# Substitutions in a nanobody designed against CbiX

The target was the cobalamin biosynthesis protein CbiX from an unclassified Acidiferrobacter.

Target sequence: MSPDARRARRVPRGIVTGGEGHLLVAHGSSDTRWRAPFEELARRLACRHPACPVVLSYLERAAPDVPRALSDLYHRGCRQIRVSPLFLSHGRHLQHDLPDLLADARRRHPDLIIVCAPALGERQDFLAALLAVLA

Starting nanobody, numbered sequentially along the chain: QVQLVESGGGLVQAGGTLKLSCAASGSTFSKYVFAWYRQAPGKQRELVASIQPDGEANYADSVKGRFTISKDNAENTLYLRMNSLKPEDTAVYYCKALRWYDYEPEEYWGQGTQVTVSS

A model of the two together, with the target as the first chain:
Amino acid sequence: MSPDARRARRVPRGIVTGGEGHLLVAHGSSDTRWRAPFEELARRLACRHPACPVVLSYLERAAPDVPRALSDLYHRGCRQIRVSPLFLSHGRHLQHDLPDLLADARRRHPDLIIVCAPALGERQDFLAALLAVLA
Amino acid sequence: QVQLVESGGGLVQAGGTLKLSCAASGSTFSKYVFAWYRQAPGKQRELVASIQPDGEANYADSVKGRFTISKDNAENTLYLRMNSLKPEDTAVYYCKALRWYDYEPEEYWGQGTQVTVSS
């Protein structure tokens, strides 16, 4: 029996419209070798969570771009989207470009909730993993 | 762990005003995305309004200009001020909190509060 009876388990069954989607955001490159590690990550995430659509998107130089990827997830029925920026640090993209694109998507789709993760370098779990690799 | 408790619902005449509250227990209130949803009998639950950690608010077209979502980080409380209420606003209103989480999403719902708008 779940000890958190008032946590997520209290959602009325079958009544909430739309599921959760996961958007990955990378810088982008026309070079397929540059994109290959991100494509593999997306594939592995989709396998791990088959009920949650995963879409890989790019800020520049590759398709799909962020607005198209968000629209794709929305039209596939997602009404809650988790966004994972695949950037090590806060740069102009995380300070201005990506937040602006997400705000526009929220205005375009008032029934959509978007939650964006911090940069990878701000996540303690990521830094711990990176340290283990380098040491 | 976050617990959410709604209050402020009731019966009101069309054109009236109500203010819903959602008291949140726990730390890190300021880091959550909060939302109000509503569900009328026989209908799907729909998003009414949402507010980002930085205060950006978004509204369903059916309530835009009439409803205002806000929060008080010091009091850990989410609000929905509803003006110019219509009979079609009759529903159970739920608050929701969610945030990014390393391994699993954090998502919490309140029990709901009934709003009834008579014509």

Nothing was measured in the laboratory, and all structures and effects on binding are a model's predictions.

## Trial 1: Glu56 to Tyr and Tyr59 to His

Both substitutions lay in the binder's CDR2. Glu56 formed a salt bridge with target Arg106 and rested against target Ala103, while Tyr59 grazed target Pro110. The variant ranked far lower than the starting design, which remained the parent sequence. No reliable complex emerged, plausibly because the salt bridge was removed, although neither substitution was tested alone.

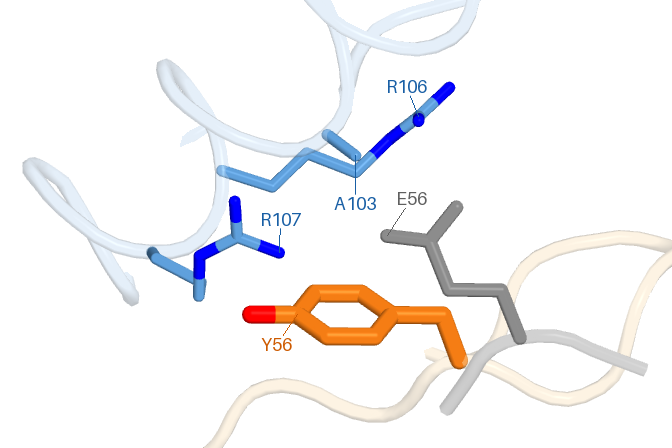
Glu56 to Tyr, with the old side chain in gray, the new one in orange, and target Ala103, Arg106 and Arg107 in blue. Dashes in these pictures mark polar contacts in a single prediction; the text counts only contacts that most of the models share.

## Trial 2: Glu107 to Phe

Binder Glu107, in CDR3, hydrogen-bonded to target Gln80. Replacing it with phenylalanine was predicted to be damaging. The ring only brushed target Arg13 and Gln80, the binder shifted, and its Asp102 lost contact with target Asp125. A side chain unable to form hydrogen bonds probably suited these polar surroundings poorly.

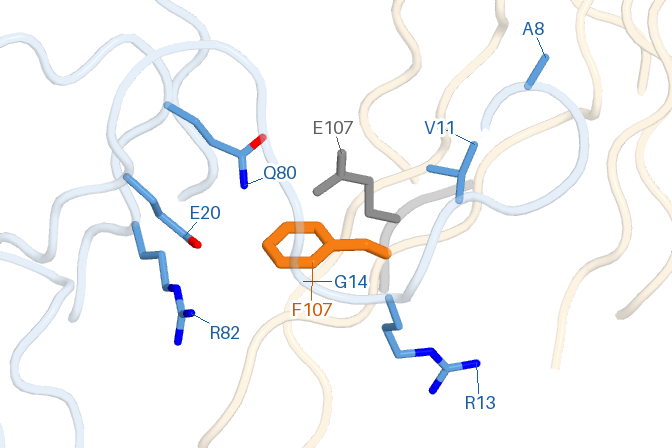
Glu107 to Phe among target residues including Arg13, Glu20, Gln80 and Arg82.

## Trial 3: Val33 to Leu and Glu107 to Tyr

This trial enlarged CDR1 Val33, which lay against target Val115, and replaced binder Glu107, the partner of target Gln80. The pair ranked far below the parent sequence and could not be placed with confidence. Crowding by leucine or loss of the carboxylate could each have contributed.

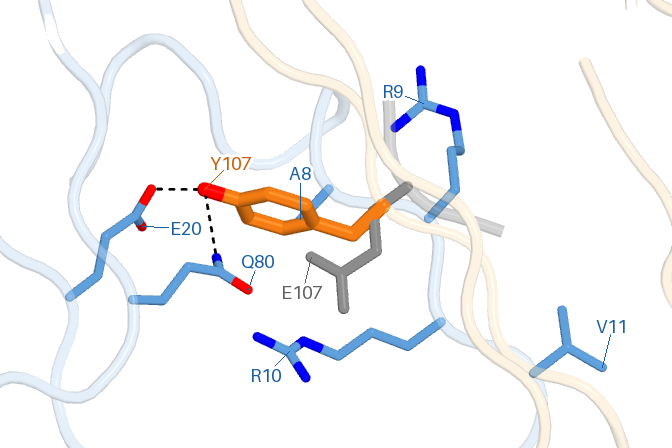
Glu107 to Tyr near target Ala8 to Val11, Glu20 and Gln80.

## Trial 4: Asp102 to Tyr and Glu107 to Tyr

Two CDR3 acids became tyrosines: Asp102, which sat against the like-charged target Asp125, and Glu107, which bonded to target Gln80. The change was predicted to be severely damaging, and the binding mode became uncertain. Any relief of repulsion was apparently outweighed. Every variant with an aromatic residue at binder position 107 had ranked lower, though only phenylalanine was tested in isolation.

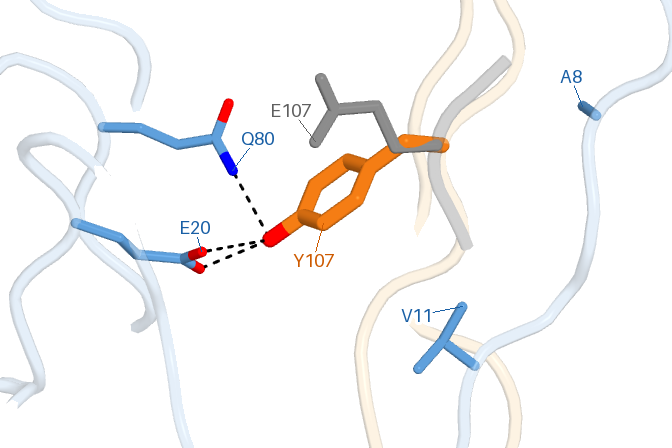
Glu107 to Tyr beside target Ala8, Val11, Glu20 and Gln80.

## Trial 5: Leu98 to Asp

CDR3 Leu98 made a hydrophobic contact with Val115, on a target strand. With aspartate in its place, the design ranked far lower and yielded no dependable complex. Burying a charge against valine strips away water without supplying a polar partner, which probably explained the loss.

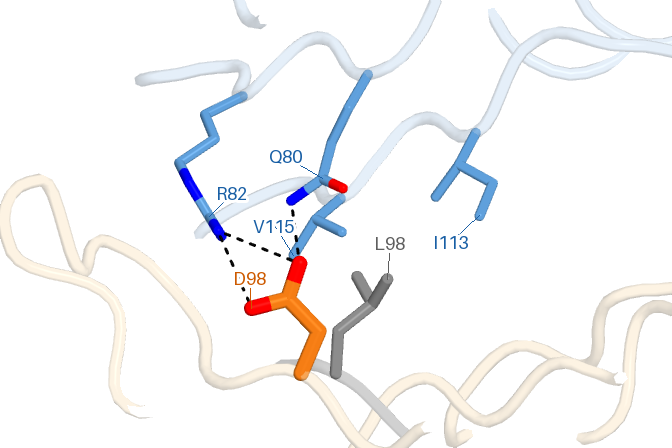
Leu98 to Asp with target Gln80, Arg82, Ile113 and Val115.

## Trial 6: Asn58 to Tyr

In CDR2, Asn58 leaned on Arg106 of a target helix. Tyrosine here was predicted to be highly damaging, leaving the binder without a credible placement. The ring may have been too bulky for the space beside the arginine, which also paired with binder Glu56.

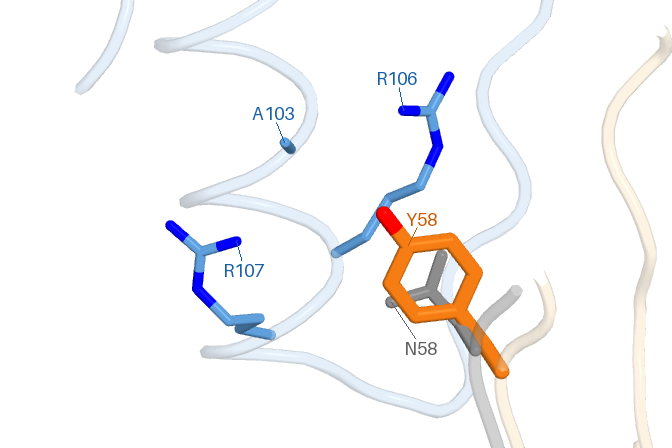
Asn58 to Tyr next to target Ala103, Arg106 and Arg107.

## Trial 7: Val33 to Ile, Leu98 to Ser and Tyr103 to Arg

Binder Val33 and Leu98 both contacted target Val115, and CDR3 Tyr103 lightly touched target Asp125. Substituting all three gave a far lower rank and no trustworthy geometry. A polar residue at position 98 was again a plausible cause, but its effect could not be separated from the others.

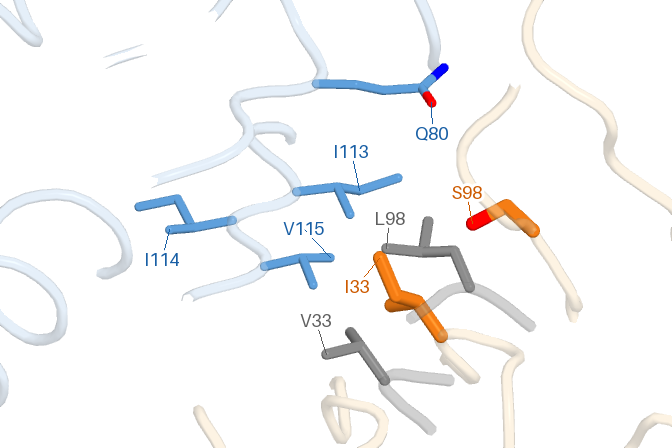
Val33 to Ile and Leu98 to Ser facing target Gln80 and Ile113 to Val115.

## Trial 8: Glu104 to Asp

CDR3 Glu104 had no consistent contact with the target. Shortening it to aspartate was predicted to be advantageous, and this variant became the parent sequence. Asp104 formed a salt bridge with target Arg82, although binder Val33 lost its packing against target Val115. Since the charge was unchanged, the shorter side chain presumably positioned the carboxylate better.

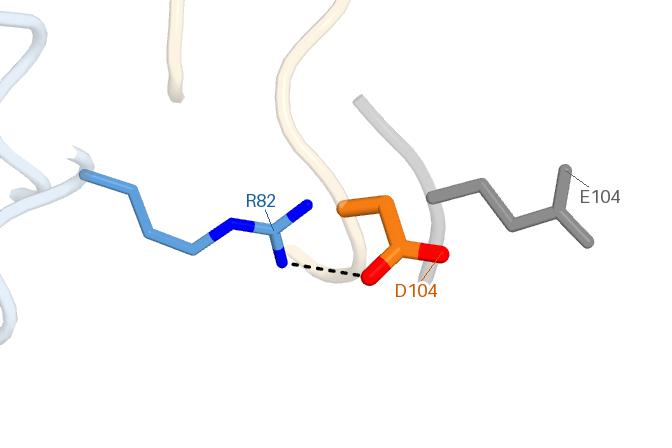
Glu104 to Asp with target Arg82.

## Trial 9: Tyr101 to Leu

Tyr101, in CDR3, skimmed target Pro118 and Arg123. The leucine variant ranked lower than the new parent sequence. Leu101 settled against target Pro118, and the binder shifted, gaining contacts with target Gly14, Ile114 and Val115. However, binder Tyr103 lost its packing and backbone hydrogen bond with target Asp125, a cost that may have exceeded those gains.

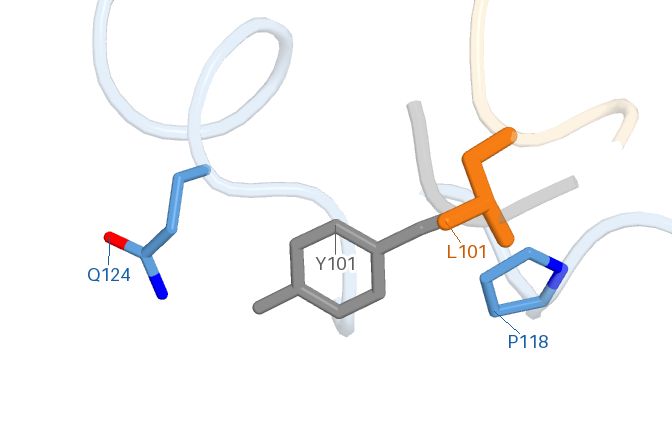
Tyr101 to Leu beside target Pro118 and Gln124.

## Trial 10: Tyr103 to Trp

In the parent sequence, binder Tyr103 lay against target Asp125 and bonded to it through the backbone. Tryptophan was predicted to be tolerated, ranking about the same, and was not retained. It contacted target His22, His49, Cys52 and Arg82, with hydrogen bonds to His49 and Arg82. The position seemed to accommodate a larger ring, but the contacts did not explain why no benefit followed.

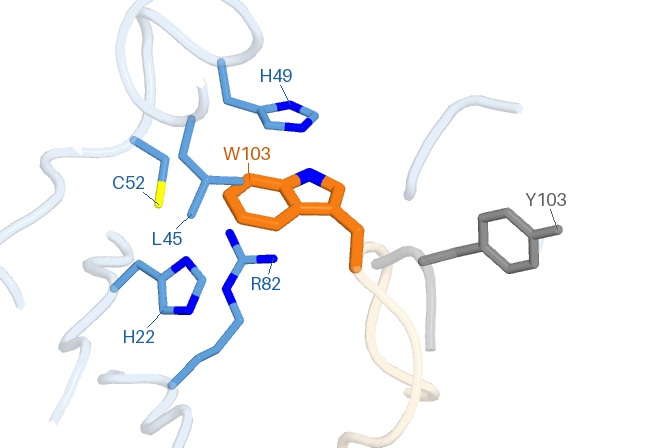
Tyr103 to Trp, with the old binder laid onto the new pose, near target His22, Leu45, His49, Cys52 and Arg82.

## Trial 11: Leu98 to Tyr, Arg99 to Gly and Tyr108 to Asn

Within CDR3, Leu98 now covered target Ile113 and Val115, Arg99 just reached that valine, and Tyr108 rested on target Ala8. Together the substitutions ranked higher, and all three entered the parent sequence.

Tyr98 kept both hydrophobic contacts and extended to target Gln80, while Gly99 stayed marginal and Asn108 had no lasting partner. The binder shifted, gaining contacts with target Thr17 and Pro118 but losing hydrogen bonds to target Gln80 and Asp125. Unlike aspartate or serine, tyrosine offers a broad nonpolar face, which may have suited the strand. Glycine could also have let the loop rearrange, so no single substitution could be credited.

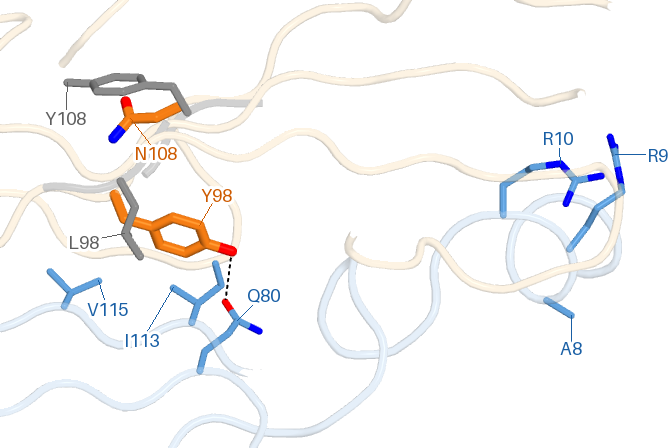
Leu98 to Tyr and Tyr108 to Asn with target Ala8 to Arg10, Gln80, Ile113 and Val115.

## Trial 12: Ala35 to Lys

Ala35 of CDR1 made only glancing contact with target Ile113. Lysine ranked far lower, and no convincing complex was obtained. A long, charged side chain was probably hard to accommodate beside the hydrophobic strand.

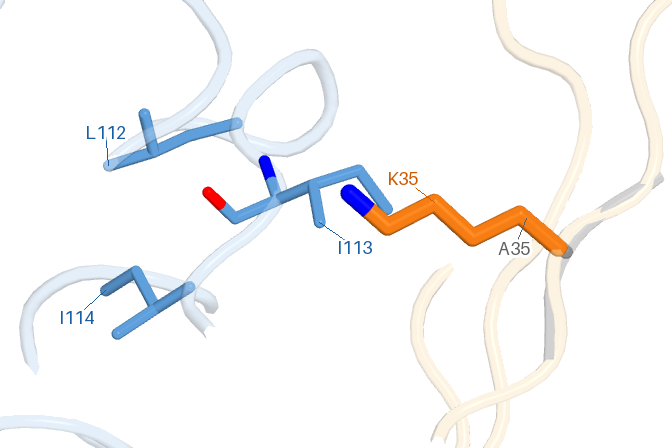
Ala35 to Lys, with the variant laid onto the earlier pose, beside target Leu112, Ile113 and Ile114.

## Trial 13: Tyr59 to Met

CDR2 Tyr59 lay just within reach of target Pro110. Methionine left the rank essentially unchanged and was not carried forward. It made the same faint contact, while framework Gln44 gained contacts with target Gly14 and Val16. This tolerance suggested that Glu56 was the more important loss in the first trial.

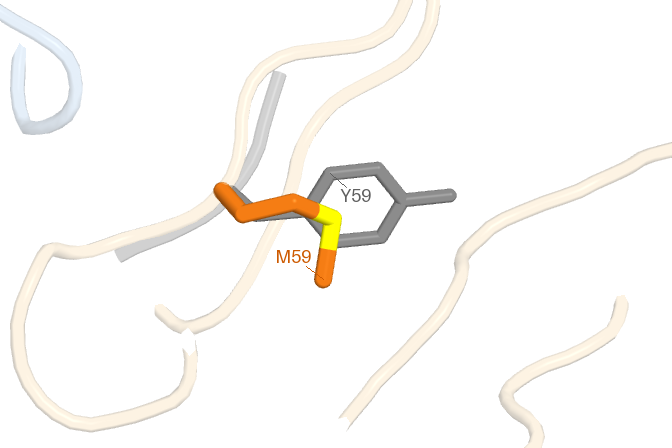
Tyr59 to Met, with no target residue close enough to be drawn.

## Trial 14: Gln52 to Glu, Pro105 to Tyr and Glu106 to Ile

CDR2 Gln52 lay against target Arg106. In CDR3, Pro105 contacted target Glu20, and Glu106 grazed target Gly14 and Ile15. The combination was predicted to be strongly damaging. Without a reliable placement, no contacts were available to identify the cause.

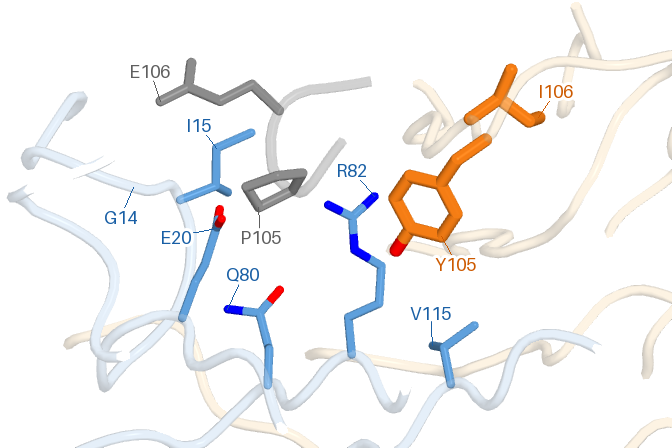
Pro105 to Tyr and Glu106 to Ile, laid onto the earlier pose, near target residues including Gly14, Ile15 and Glu20.

## Trial 15: Glu106 to Ile

Binder Glu106, at the fringe of target Gly14 and Ile15, was next substituted alone. The variant ranked about level with the parent sequence, which was kept. Ile106 made no persistent contact, and the binder shifted, trading contacts with target Thr17 and Glu20 for others with target Arg82, Ile114 and Val115. The preceding trial's damage therefore probably involved Glu52, Tyr105 or both.

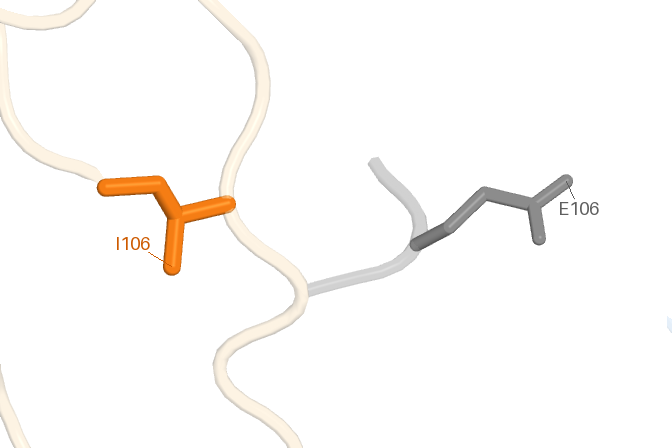
Glu106 to Ile, with the old binder laid onto the new pose and no target residue near enough to draw.

## Trial 16: Ala35 to Leu, Ser50 to Asp and Pro105 to Gly

CDR1 Ala35 and CDR2 Ser50 both brushed target Ile113, while CDR3 Pro105 rested on target Glu20. This variant ranked far lower. In a shifted complex, Leu35 and Asp50 pressed against target Ile113, but framework Leu47 lost its hold on that residue and on target Asp111. Gly105 had no stable contact. The larger side chains may have displaced the framework, and glycine may have loosened CDR3.

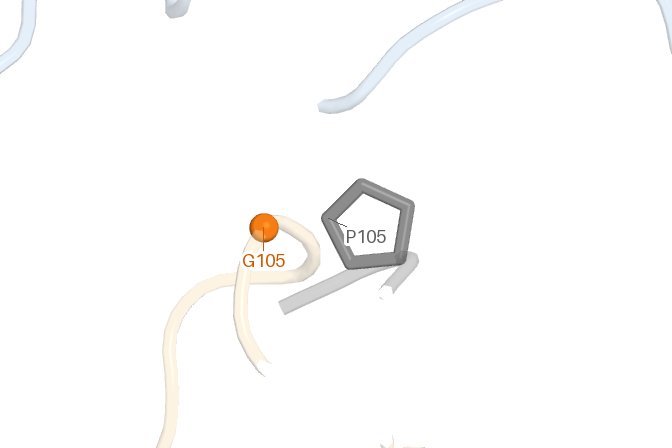
Pro105 to Gly, with the old binder laid onto the new pose and no target residue within drawing distance.

## Trial 17: Tyr101 to Trp and Glu107 to Asp

Neither of these CDR3 residues held a steady target contact in the parent sequence. Their joint substitution was predicted to be advantageous and was retained. Asp107 formed a salt bridge with target Arg10, and binder Trp100 gained a backbone hydrogen bond to target Arg82. Trp101 still lacked a regular partner, so the salt bridge was the simplest explanation, although an indirect effect of the tryptophan could not be excluded.

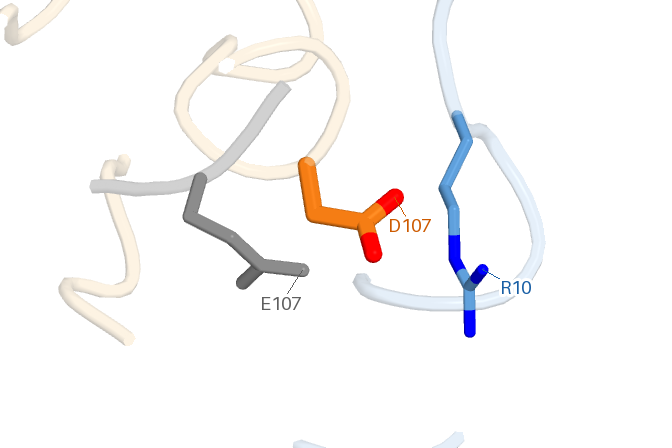
Glu107 to Asp with target Arg10.

## The resulting design

The variant from trial 17 was the best overall, ranking far higher than the starting nanobody with a confidently predicted interface. It carried Leu98 to Tyr, Arg99 to Gly, Tyr101 to Trp, Glu104 to Asp, Glu107 to Asp and Tyr108 to Asn, all in CDR3.

Final sequence: QVQLVESGGGLVQAGGTLKLSCAASGSTFSKYVFAWYRQAPGKQRELVASIQPDGEANYADSVKGRFTISKDNAENTLYLRMNSLKPEDTAVYYCKAYGWWDYDPEDNWGQGTQVTVSS

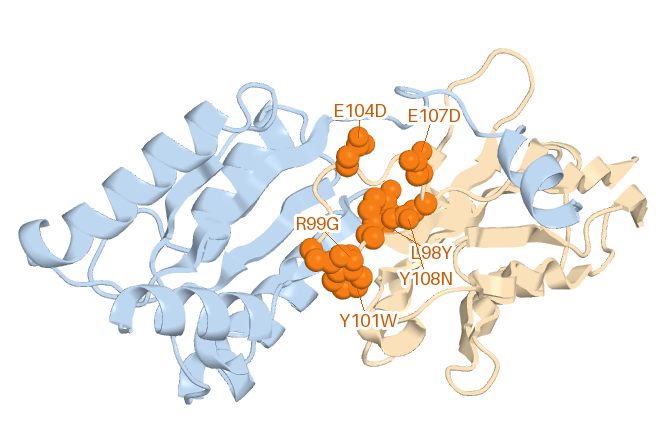
The final complex, with the target in pale blue, the binder in pale orange and the side chains that differ from the start as orange spheres.

## What the predictions favored

The predictions favored nonpolar surfaces over target Ile113 and Val115, supplied by binder Val33, Leu47 and Tyr98, with small residues alongside at positions 35 and 50. CDR3 aromatics widened the interface, with Trp100 on target Cys116 to Pro118 and Arg123, and Tyr103 on target His22, His49 and Arg82. Framework Tyr37, Arg45 and Trp109 covered target Val11, Ile15 and Val16.

Target arginines were best met by acidic side chains. Binder Glu56, flanked by Gln52 and Asn58, paired with target Arg106, and binder Asp107 paired with target Arg10. Aspartate was also preferred at binder position 104, the only substitution to rank higher on its own, although its salt bridge was not among the final contacts.

The predictions argued against a charge facing the hydrophobic strand at binder position 35 or 98, and against an aromatic ring at 58 or 107. Replacing binder Glu56 or Pro105 also appeared risky, though that evidence came only from combined substitutions. Added contacts alone did not ensure a higher rank, particularly when a shift of the binder gave up existing ones.